Client: Which surface of the target, a molluscan protein named mammalian ependymin-related protein 1, does this nanobody cover?

Target: MKIVIIVLAMATVAWAQLPSPCITPLEMTFRANQYNHEDDIFNRYFIAYDAINKRQAIFEEENVIIPGRQFHEFLILNNENVMYDYNLKTKTCTKSIPRPWRNFAIPPNATFENEFSIGGPSEMVYAQEWSDRIPFRQREMWLGVFSLKDCYPIREVVIANSNITQTITTNFYDIVQGITNPDDFIPPTECLNAEWAKPSRYFY

Starting nanobody: QLQLVESGGGLVQAGGSMRLSCAASRNIYVYEMGWHRQAPGKQRELVAKIFMEFPDYADSVKGRFTISRDNTKNTVYLQMNSLKVEDTAVYYCAADNLSHHSLYWGQGTQVTVSS

Co-folded model of the target and the binder:
């Protein structure tokens, strides 16, 4: 008697699991470039990011592709409930209330989009792409690309919509694990007498 | 404690080239990095400086010297071309934290340009 055994074995085929959002590092330093598409503004950054202590030091070269660029240091100290905005050119500092702290992370409800390599055949990094796509939404408003093994950021796109007027592309590079210089979180000297004001920029 | 160590100095003939290096003990991206020089009997003078990716030069070296940085190696370079006898000096690497007004110096490296 011949037994048809193939069908039941196929019923136990392992399900391809969609990856869960990886956990981005809590401490890192990195450089970034950021392009605002609507305003044609290109910025460069150096960022010390410390989610354990809820603090960020952001060094900005604003609008680097034209003359007269500005240099800012933004120091976000959420545990102190303060953000400093220091203009390195004018040597003026103001302070404000920071936004509520949010880890730089792939949203837990993010959709996995793709897996690919970046670079050429002899120098490549494997990466994963995520979005905020949900059923019935007309288009994505956020896309993020992260390294596959250790979840370091590579690229982020925030897409303009009815609530956000700016499409912004950010590329991340020169990433170092951890905080390389804790003095980056000490307020600039001129900030000792900072007055309360609206910051030149908000960071989320 | 930021430490700076210069290298690459020595003897060179006039019209020649030389590259100085300054290795830093930590990340230097947020520092204004510079090269200064002091000839015998003269005051120390700025040669070149760089903040982030924006260089600036003394008039006496424009077109001949190039400052650059490699942030992944925490190193700053001074490429010196078309060297003149008056370029003879001890060259010092400097790092200036503009936010805290903290200035650090290296030990210096001798550059001697012979005719």
């Amino acid at each position: 008697m011949k037994i048809v055994i193939i069908v039941l074995a196929m019923a136990t085929v392992a399900w391809a699991q969609l990856p869960s959002p990886c956990i981005t590092p809590l401490e890192m330093t990195f450089r970034a470039n950021q392009y605002n598409h609507e305003d044609d503004i290109f910025n460069r950054y150096f960022i010390a990011y410390d989610a354990i202590n809820k603090r960020q030091a952001i060094f900005e070269e604003e609008n680097v592709i034209i003359p007269g660029r500005q240099f800012h240091e933004f120091l976000i100290l959420n545990n102190e409930n303060v953000m400093y905005d220091y203009n390195l050119k004018t040597k003026t500092c103001t302070k404000s209330i920071p936004r509520p702290w949010r880890n730089f992370a792939i949203p837990p409800n993010a959709t996995f989009e793709n897996e690919f390599s970046i670079g050429g055949p002899s120098e490549m990094v494997y990466a994963q792409e995520w979005s905020d796509r949900i059923p019935f939404r007309q288009r994505e408003m956020w896309l993020g690309v992260f390294s596959l093994k250790d979840c370091y950021p590579i690229r982020e796109v925030v897409i303009a919509n009815s609530n956000i007027t700016q499409t912004i592309t950010t590329n991340f590079y020169d990433i170092v694990q951890g905080i390389t210089n804790p003095d980056d979180f000490i307020p600039p000297t001129e900030c000792l007498n900072a007055e309360w004001a609206k910051p030149s920029r908000y960071f989320y | 404690q930021l430490q700076l160590v210069e290298s690459g100095g020595g003897l060179v003939q006039a019209g020649g080239s030389m590259r100085l290096s300054c290795a830093a003990s930590r990340n230097i991206y947020v520092y204004e990095m510079g090269w200064h020089r002091q000839a015998p009997g003269k005051q120390r003078e700025l040669v070149a400086k760089i903040f982030m990716e924006f260089p600036d030069y003394a008039d006496s070296v424009k077109g001949r010297f190039t400052i650059s940085r490699d942030n992944t190696k925490n190193t700053v370079y001074l490429q010196m071309n078309s060297l003149k006898v008056e370029d003879t000096a001890v060259y010092y690497c400097a790092a200036d934290n503009l936010s805290h007004h903290s200035l650090y110096w290296g030990q210096g490296t001798q550059v001697t340009v012979s005719s």

Consultant: It covers strands bearing aromatic and charged side chains, plus nearby loops and helical turns. All structures here are computed models, and the binding outcomes are predictions drawn from them, not measurements. Numbering is sequential along each chain, with no antibody scheme, and substitutions are always in the binder.

Client: Does N27D+Y31F weaken the interaction?

Consultant: Yes, it is predicted to. In the parent sequence, our best so far, these CDR1 residues only graze the target: N27 at F46 and T180, Y31 at N181. The design has no reliable pose, so the cause is unclear.

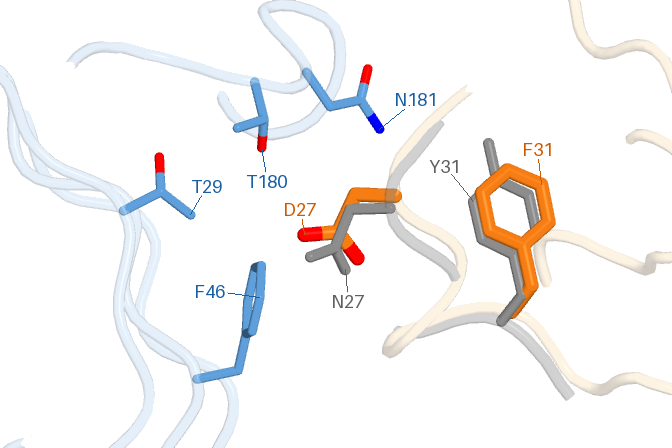
N27D+Y31F near target T29, F46, T180 and N181, with old side chains gray, new ones orange and target residues blue. Dashes in these pictures mark polar contacts in a single prediction; the discussion ignores those that don't recur across predictions.

Client: What is your best estimate for Y29E+L98F: stronger, weaker or preserved binding?

Consultant: Much weaker, by this estimate. Y29 rests against target R31 and F46, while L98 skims target Y86 and L88. Losing the tyrosine's aromatic packing may be costly, but the new contacts are uncertain and either substitution could be responsible.

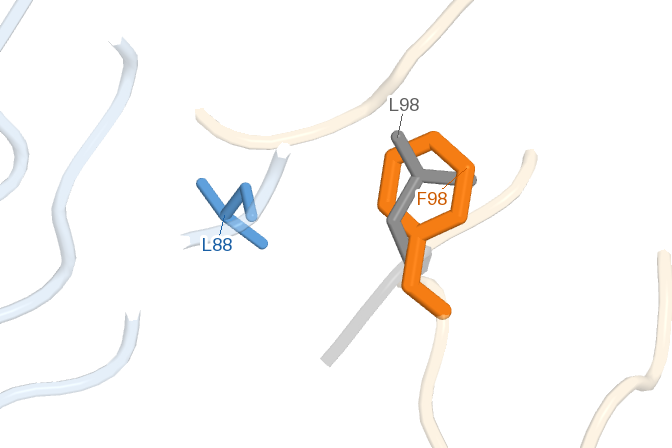
L98F laid onto the parent's pose, beside target L88.

Client: Any binding penalty from H100R+H101N?

Consultant: Yes, a predicted penalty. In CDR3, H100 lies against target I186 and hydrogen-bonds to its backbone; H101 touches target T189 and hydrogen-bonds to E190. The replacements cannot be placed confidently, but may lack the rings' combination of packing and bonding.

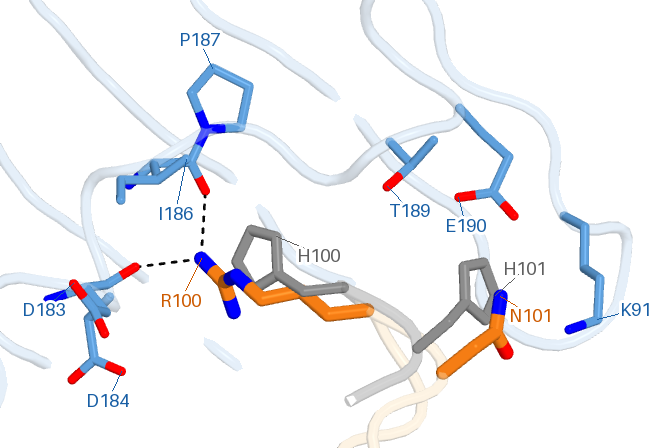
H100R+H101N near target I186, T189 and E190.

Client: Would S99A+H100F hurt the binder's grip?

Consultant: Yes, severely, the prediction says. S99 hydrogen-bonds to target E73, touches P188 and pairs backbones with T189. No dependable pose emerges, but alanine lacks the hydroxyl, and phenylalanine cannot reproduce H100's hydrogen bond, so both could contribute.

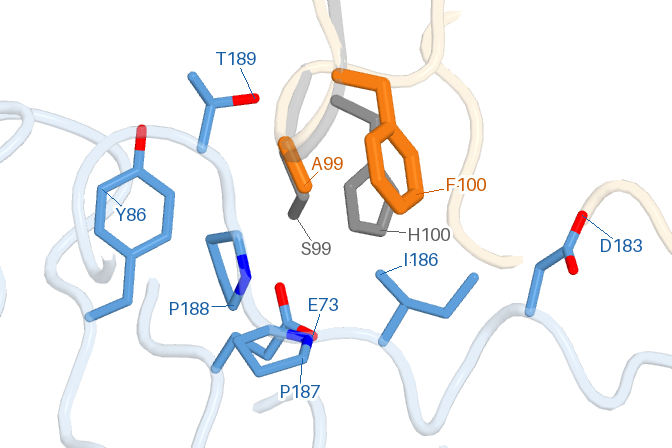
S99A+H100F laid onto the parent's pose, near target E73, I186, P188 and T189.

Client: Does F51W weaken the interaction?

Consultant: Yes, predicted binding falls sharply. F51 in CDR2 sits against target F71 and L88. Tryptophan's placement is unresolved, but its larger ring may not fit there.

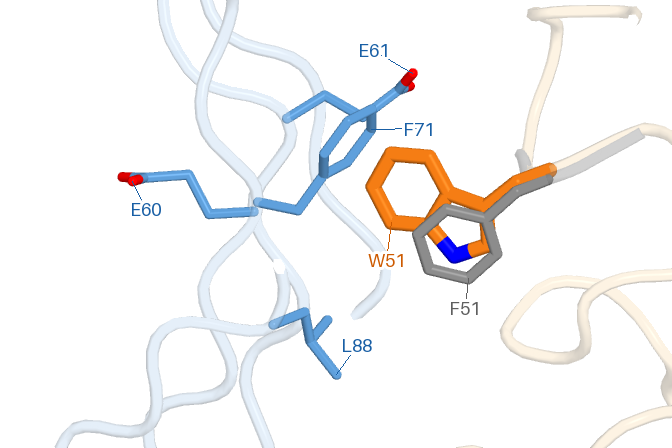
F51W laid onto the parent's pose, near target F71 and L88.

Client: How do you estimate N27H+F51W affects binding?

Consultant: It weakens it, by this estimate. The drop is smaller than with F51W alone, so histidine at 27, near target F46 and T180, may compensate partly. Without a trustworthy pose, I cannot say how.

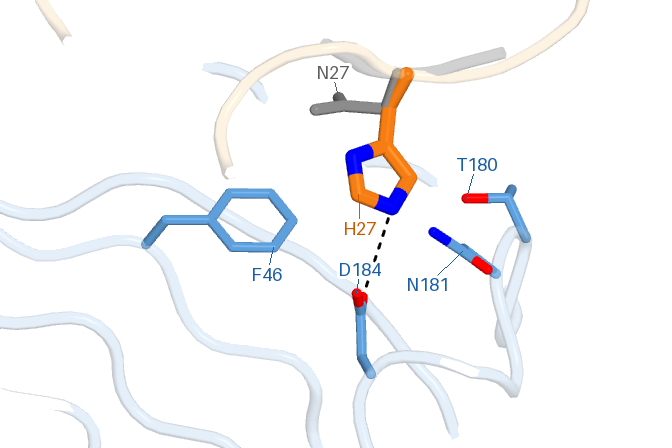
N27H near target F46, T180, N181 and D184.

Client: Any penalty from L98F+S99T?

Consultant: Yes, a large predicted one. Threonine keeps a hydroxyl but adds a methyl where S99 meets target E73 and P188, and phenylalanine adds bulk near target Y86 and L88. Crowding is plausible, though the new arrangement is uncertain.

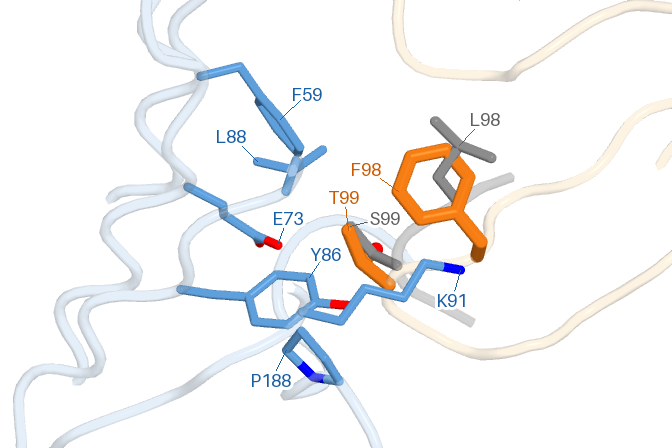
L98F+S99T near target E73, Y86, L88 and P188.

Client: Would V30L loosen the grip?

Consultant: Yes, weaker binding is expected. V30 nestles against target F46 and F59. Leucine is also hydrophobic and gives no settled pose, which suggests that this spot prefers valine's compact shape.

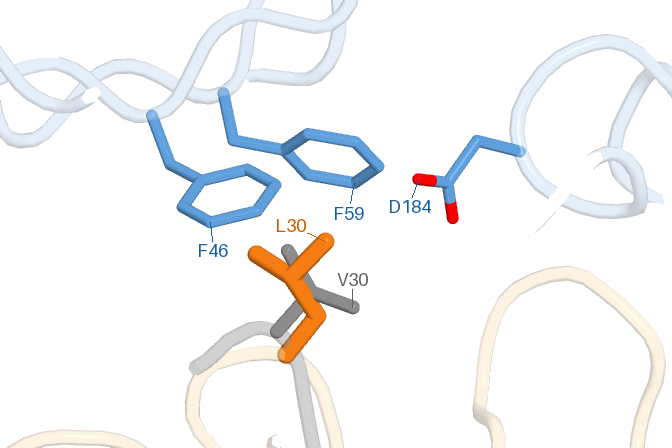
V30L near target F46, F59 and D184.

Client: Does F54S weaken the interaction?

Consultant: No, the modelled interaction tightens greatly, and this becomes the parent sequence. F54 leans on target R69, whereas serine hydrogen-bonds to target E61 and R69 and touches F71. A small polar residue seems to suit this charged patch.

Its neighbours adjust too. Binder M52 gains packing with target Y45 and E60. Binder E53 loses its salt bridge to target R44, but trades a close like-charge approach to target E61 for a backbone hydrogen bond.

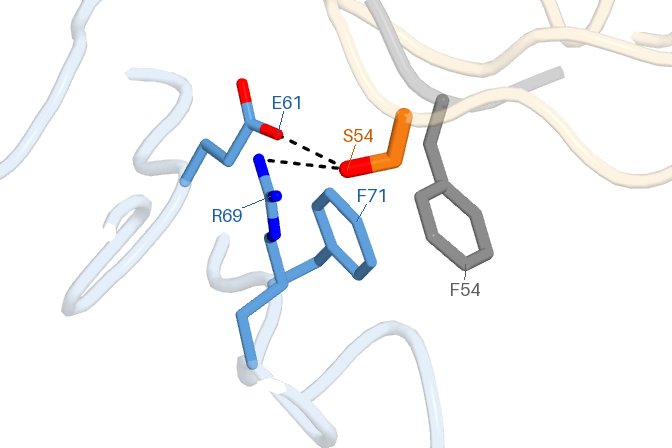
F54S near target E61, R69 and F71.

Client: Would you estimate that I28V strengthens, weakens or preserves binding?

Consultant: Preserves it, by this estimate. Neither side chain makes a lasting contact with the target, and the parent sequence stays unchanged.

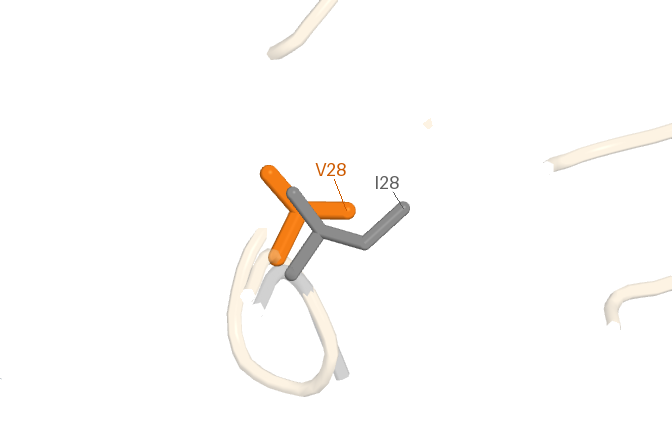
I28V, with no target residue close enough to draw.

Client: Any binding penalty from Y31D+D56E?

Consultant: None; it's a predicted bonus, and both join the parent sequence. Y31 only brushes target N181, while D31 and both versions of position 56 lack steady target contacts. The contacts don't explain the gain, and neither substitution can be credited alone.

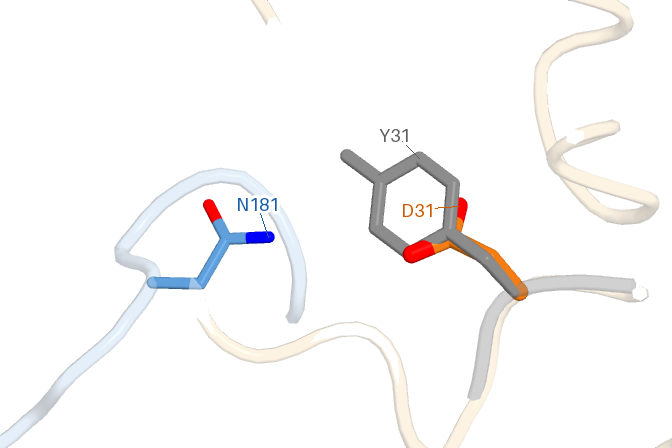
Y31D near target N181.

Client: Would R26N hurt the grip?

Consultant: Yes, computed binding is far weaker. R26 hydrogen-bonds to target N181 in the starting design but hardly reaches it in this parent. That slight contact doesn't explain so large a loss, and the design has no reliable pose.

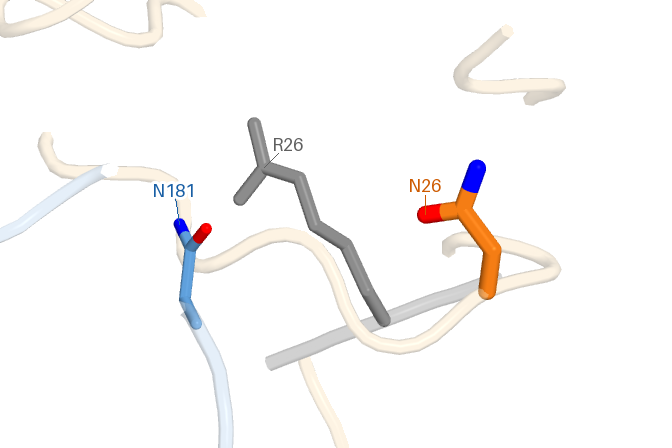
R26N laid onto the parent's pose, near target N181.

Client: Does F51M weaken the interaction?

Consultant: No, the predicted interaction is essentially unaffected. Methionine keeps the contact with target F71 but loses L88. Elsewhere, binder N27 gains packing with target F46, and H100 loses its hydrogen bond to target I186. A ring seems unnecessary at 51, though the parent sequence stays as it is.

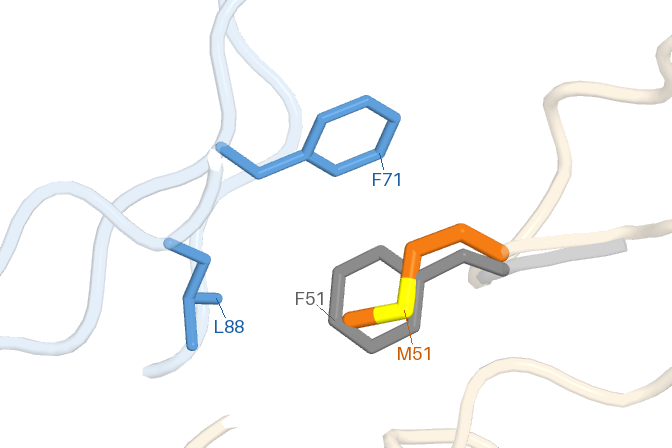
F51M near target F71 and L88.

Client: Your best estimate for E53Q+H100I?

Consultant: Weaker binding, by this estimate. Glutamine still lies against target R44 but loses the salt bridge to R31 and the backbone hydrogen bond to E61. Isoleucine exchanges H100's hydrogen bond for packing against target D183 and I186. The lost polar contacts probably outweigh that packing, though the two effects are not separated.

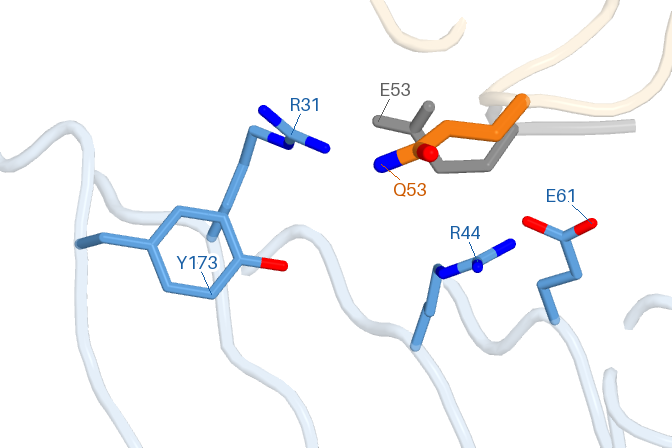
E53Q near target R31, R44 and E61.

Client: Any penalty from H101I?

Consultant: Yes, a heavy one is predicted. H101 presses against target T189 and E190 and hydrogen-bonds to the latter. Isoleucine's position is uncertain, but its side chain cannot make that bond, which may explain the loss.

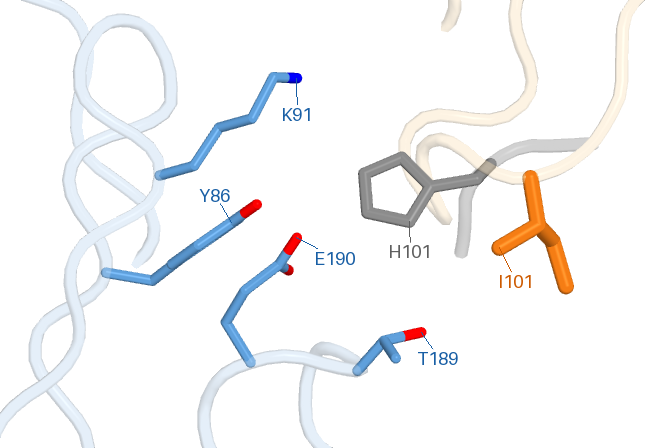
H101I laid onto the parent's pose, near target K91, T189 and E190.

Client: Would S99F hurt the grip?

Consultant: Yes, it is expected to weaken binding greatly. Phenylalanine touches target F59, E73, Y86, L88 and P188, but serine's hydrogen bond to E73 and backbone pairing with T189 disappear. Binder H101 also loses packing with target T189 and E190. Broader contact apparently cannot replace that polar fit.

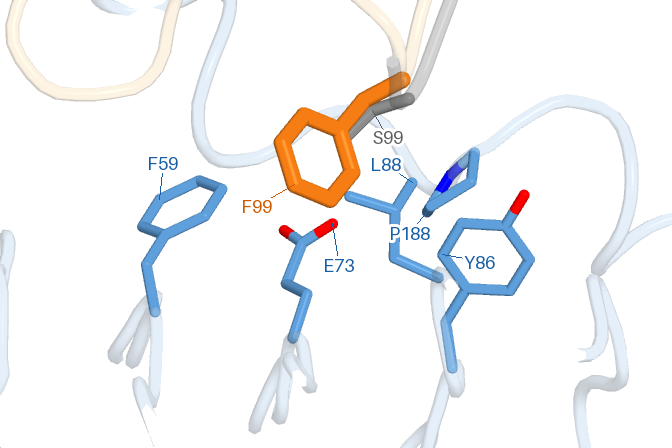
S99F near target F59, E73, Y86, L88 and P188.

Client: Does I28V+F51L weaken the interaction?

Consultant: No, it tightens in the model, and both enter the parent sequence. Leucine keeps the contact with target F71 and gives up L88. Binder E32 gains a salt bridge to target K89, and binder N27 settles against target F46. V28 makes no steady contact and is neutral alone in an earlier parent, so F51L is the likelier contributor, although a joint effect is possible.

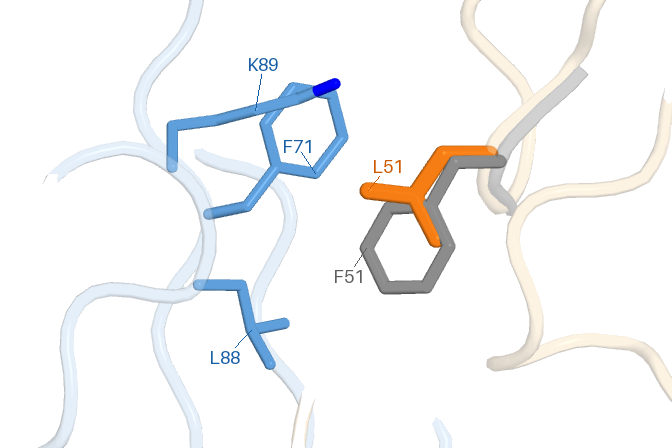
F51L near target F71, L88 and K89.

Client: And your estimate for S54P+E56Y?

Consultant: Far weaker predicted binding. Proline loses serine's hydrogen bonds to target E61 and R69 and merely grazes R69, while Y56 finds no steady partner. Binder E32 and L51 also lose their contacts with target K89 and F71, respectively. Proline's lack of both hydroxyl and backbone NH is a plausible cause, but is not isolated.

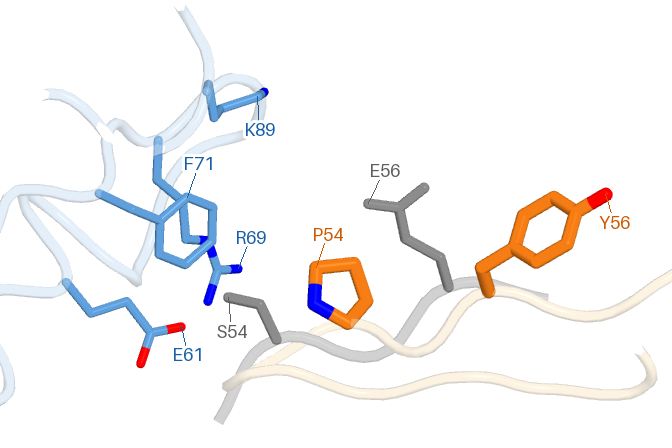
S54P+E56Y near target E61, R69, F71 and K89.

Client: Which design is best overall?

Consultant: The one carrying I28V+Y31D+F51L+F54S+D56E. It is predicted to bind far better than the start, with a confidently modelled interface.

Its sequence: QLQLVESGGGLVQAGGSMRLSCAASRNVYVDEMGWHRQAPGKQRELVAKILMESPEYADSVKGRFTISRDNTKNTVYLQMNSLKVEDTAVYYCAADNLSHHSLYWGQGTQVTVSS

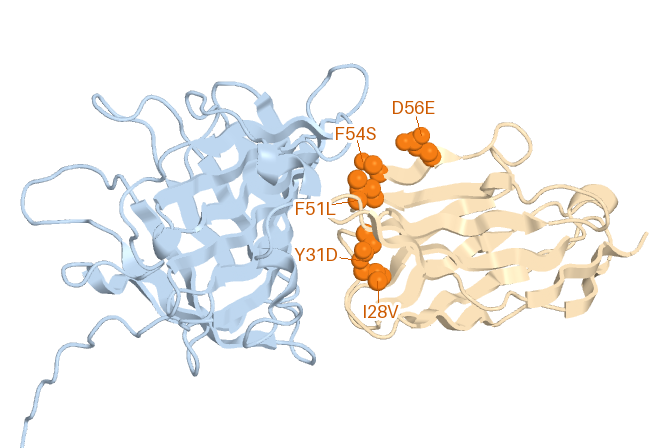
The final complex, with the target pale blue, the binder pale orange and side chains differing from the start as orange spheres.

Client: What does this target want from a binder?

Consultant: The predictions favor closely fitted hydrophobic packing beside small hydrogen-bonding residues. In CDR1, that means aromatic Y29 against target R31 and F46, and compact V30 against target F46 and F59. In CDR2, they favor a medium-sized hydrophobic residue at 51 against target F71, M52 along the target's strands, acidic E53 opposite target R31, and serine at 54 bonding to target E61 and R69. In CDR3, they favor S99 for target E73 and T189, with histidines at 100 and 101 for target I186 and E190.

They disfavor added bulk at 30 and 99, tryptophan at 51, phenylalanine at 54 and isoleucine at 101. They also favor keeping R26, so slight contact alone does not mark a position as safe to change.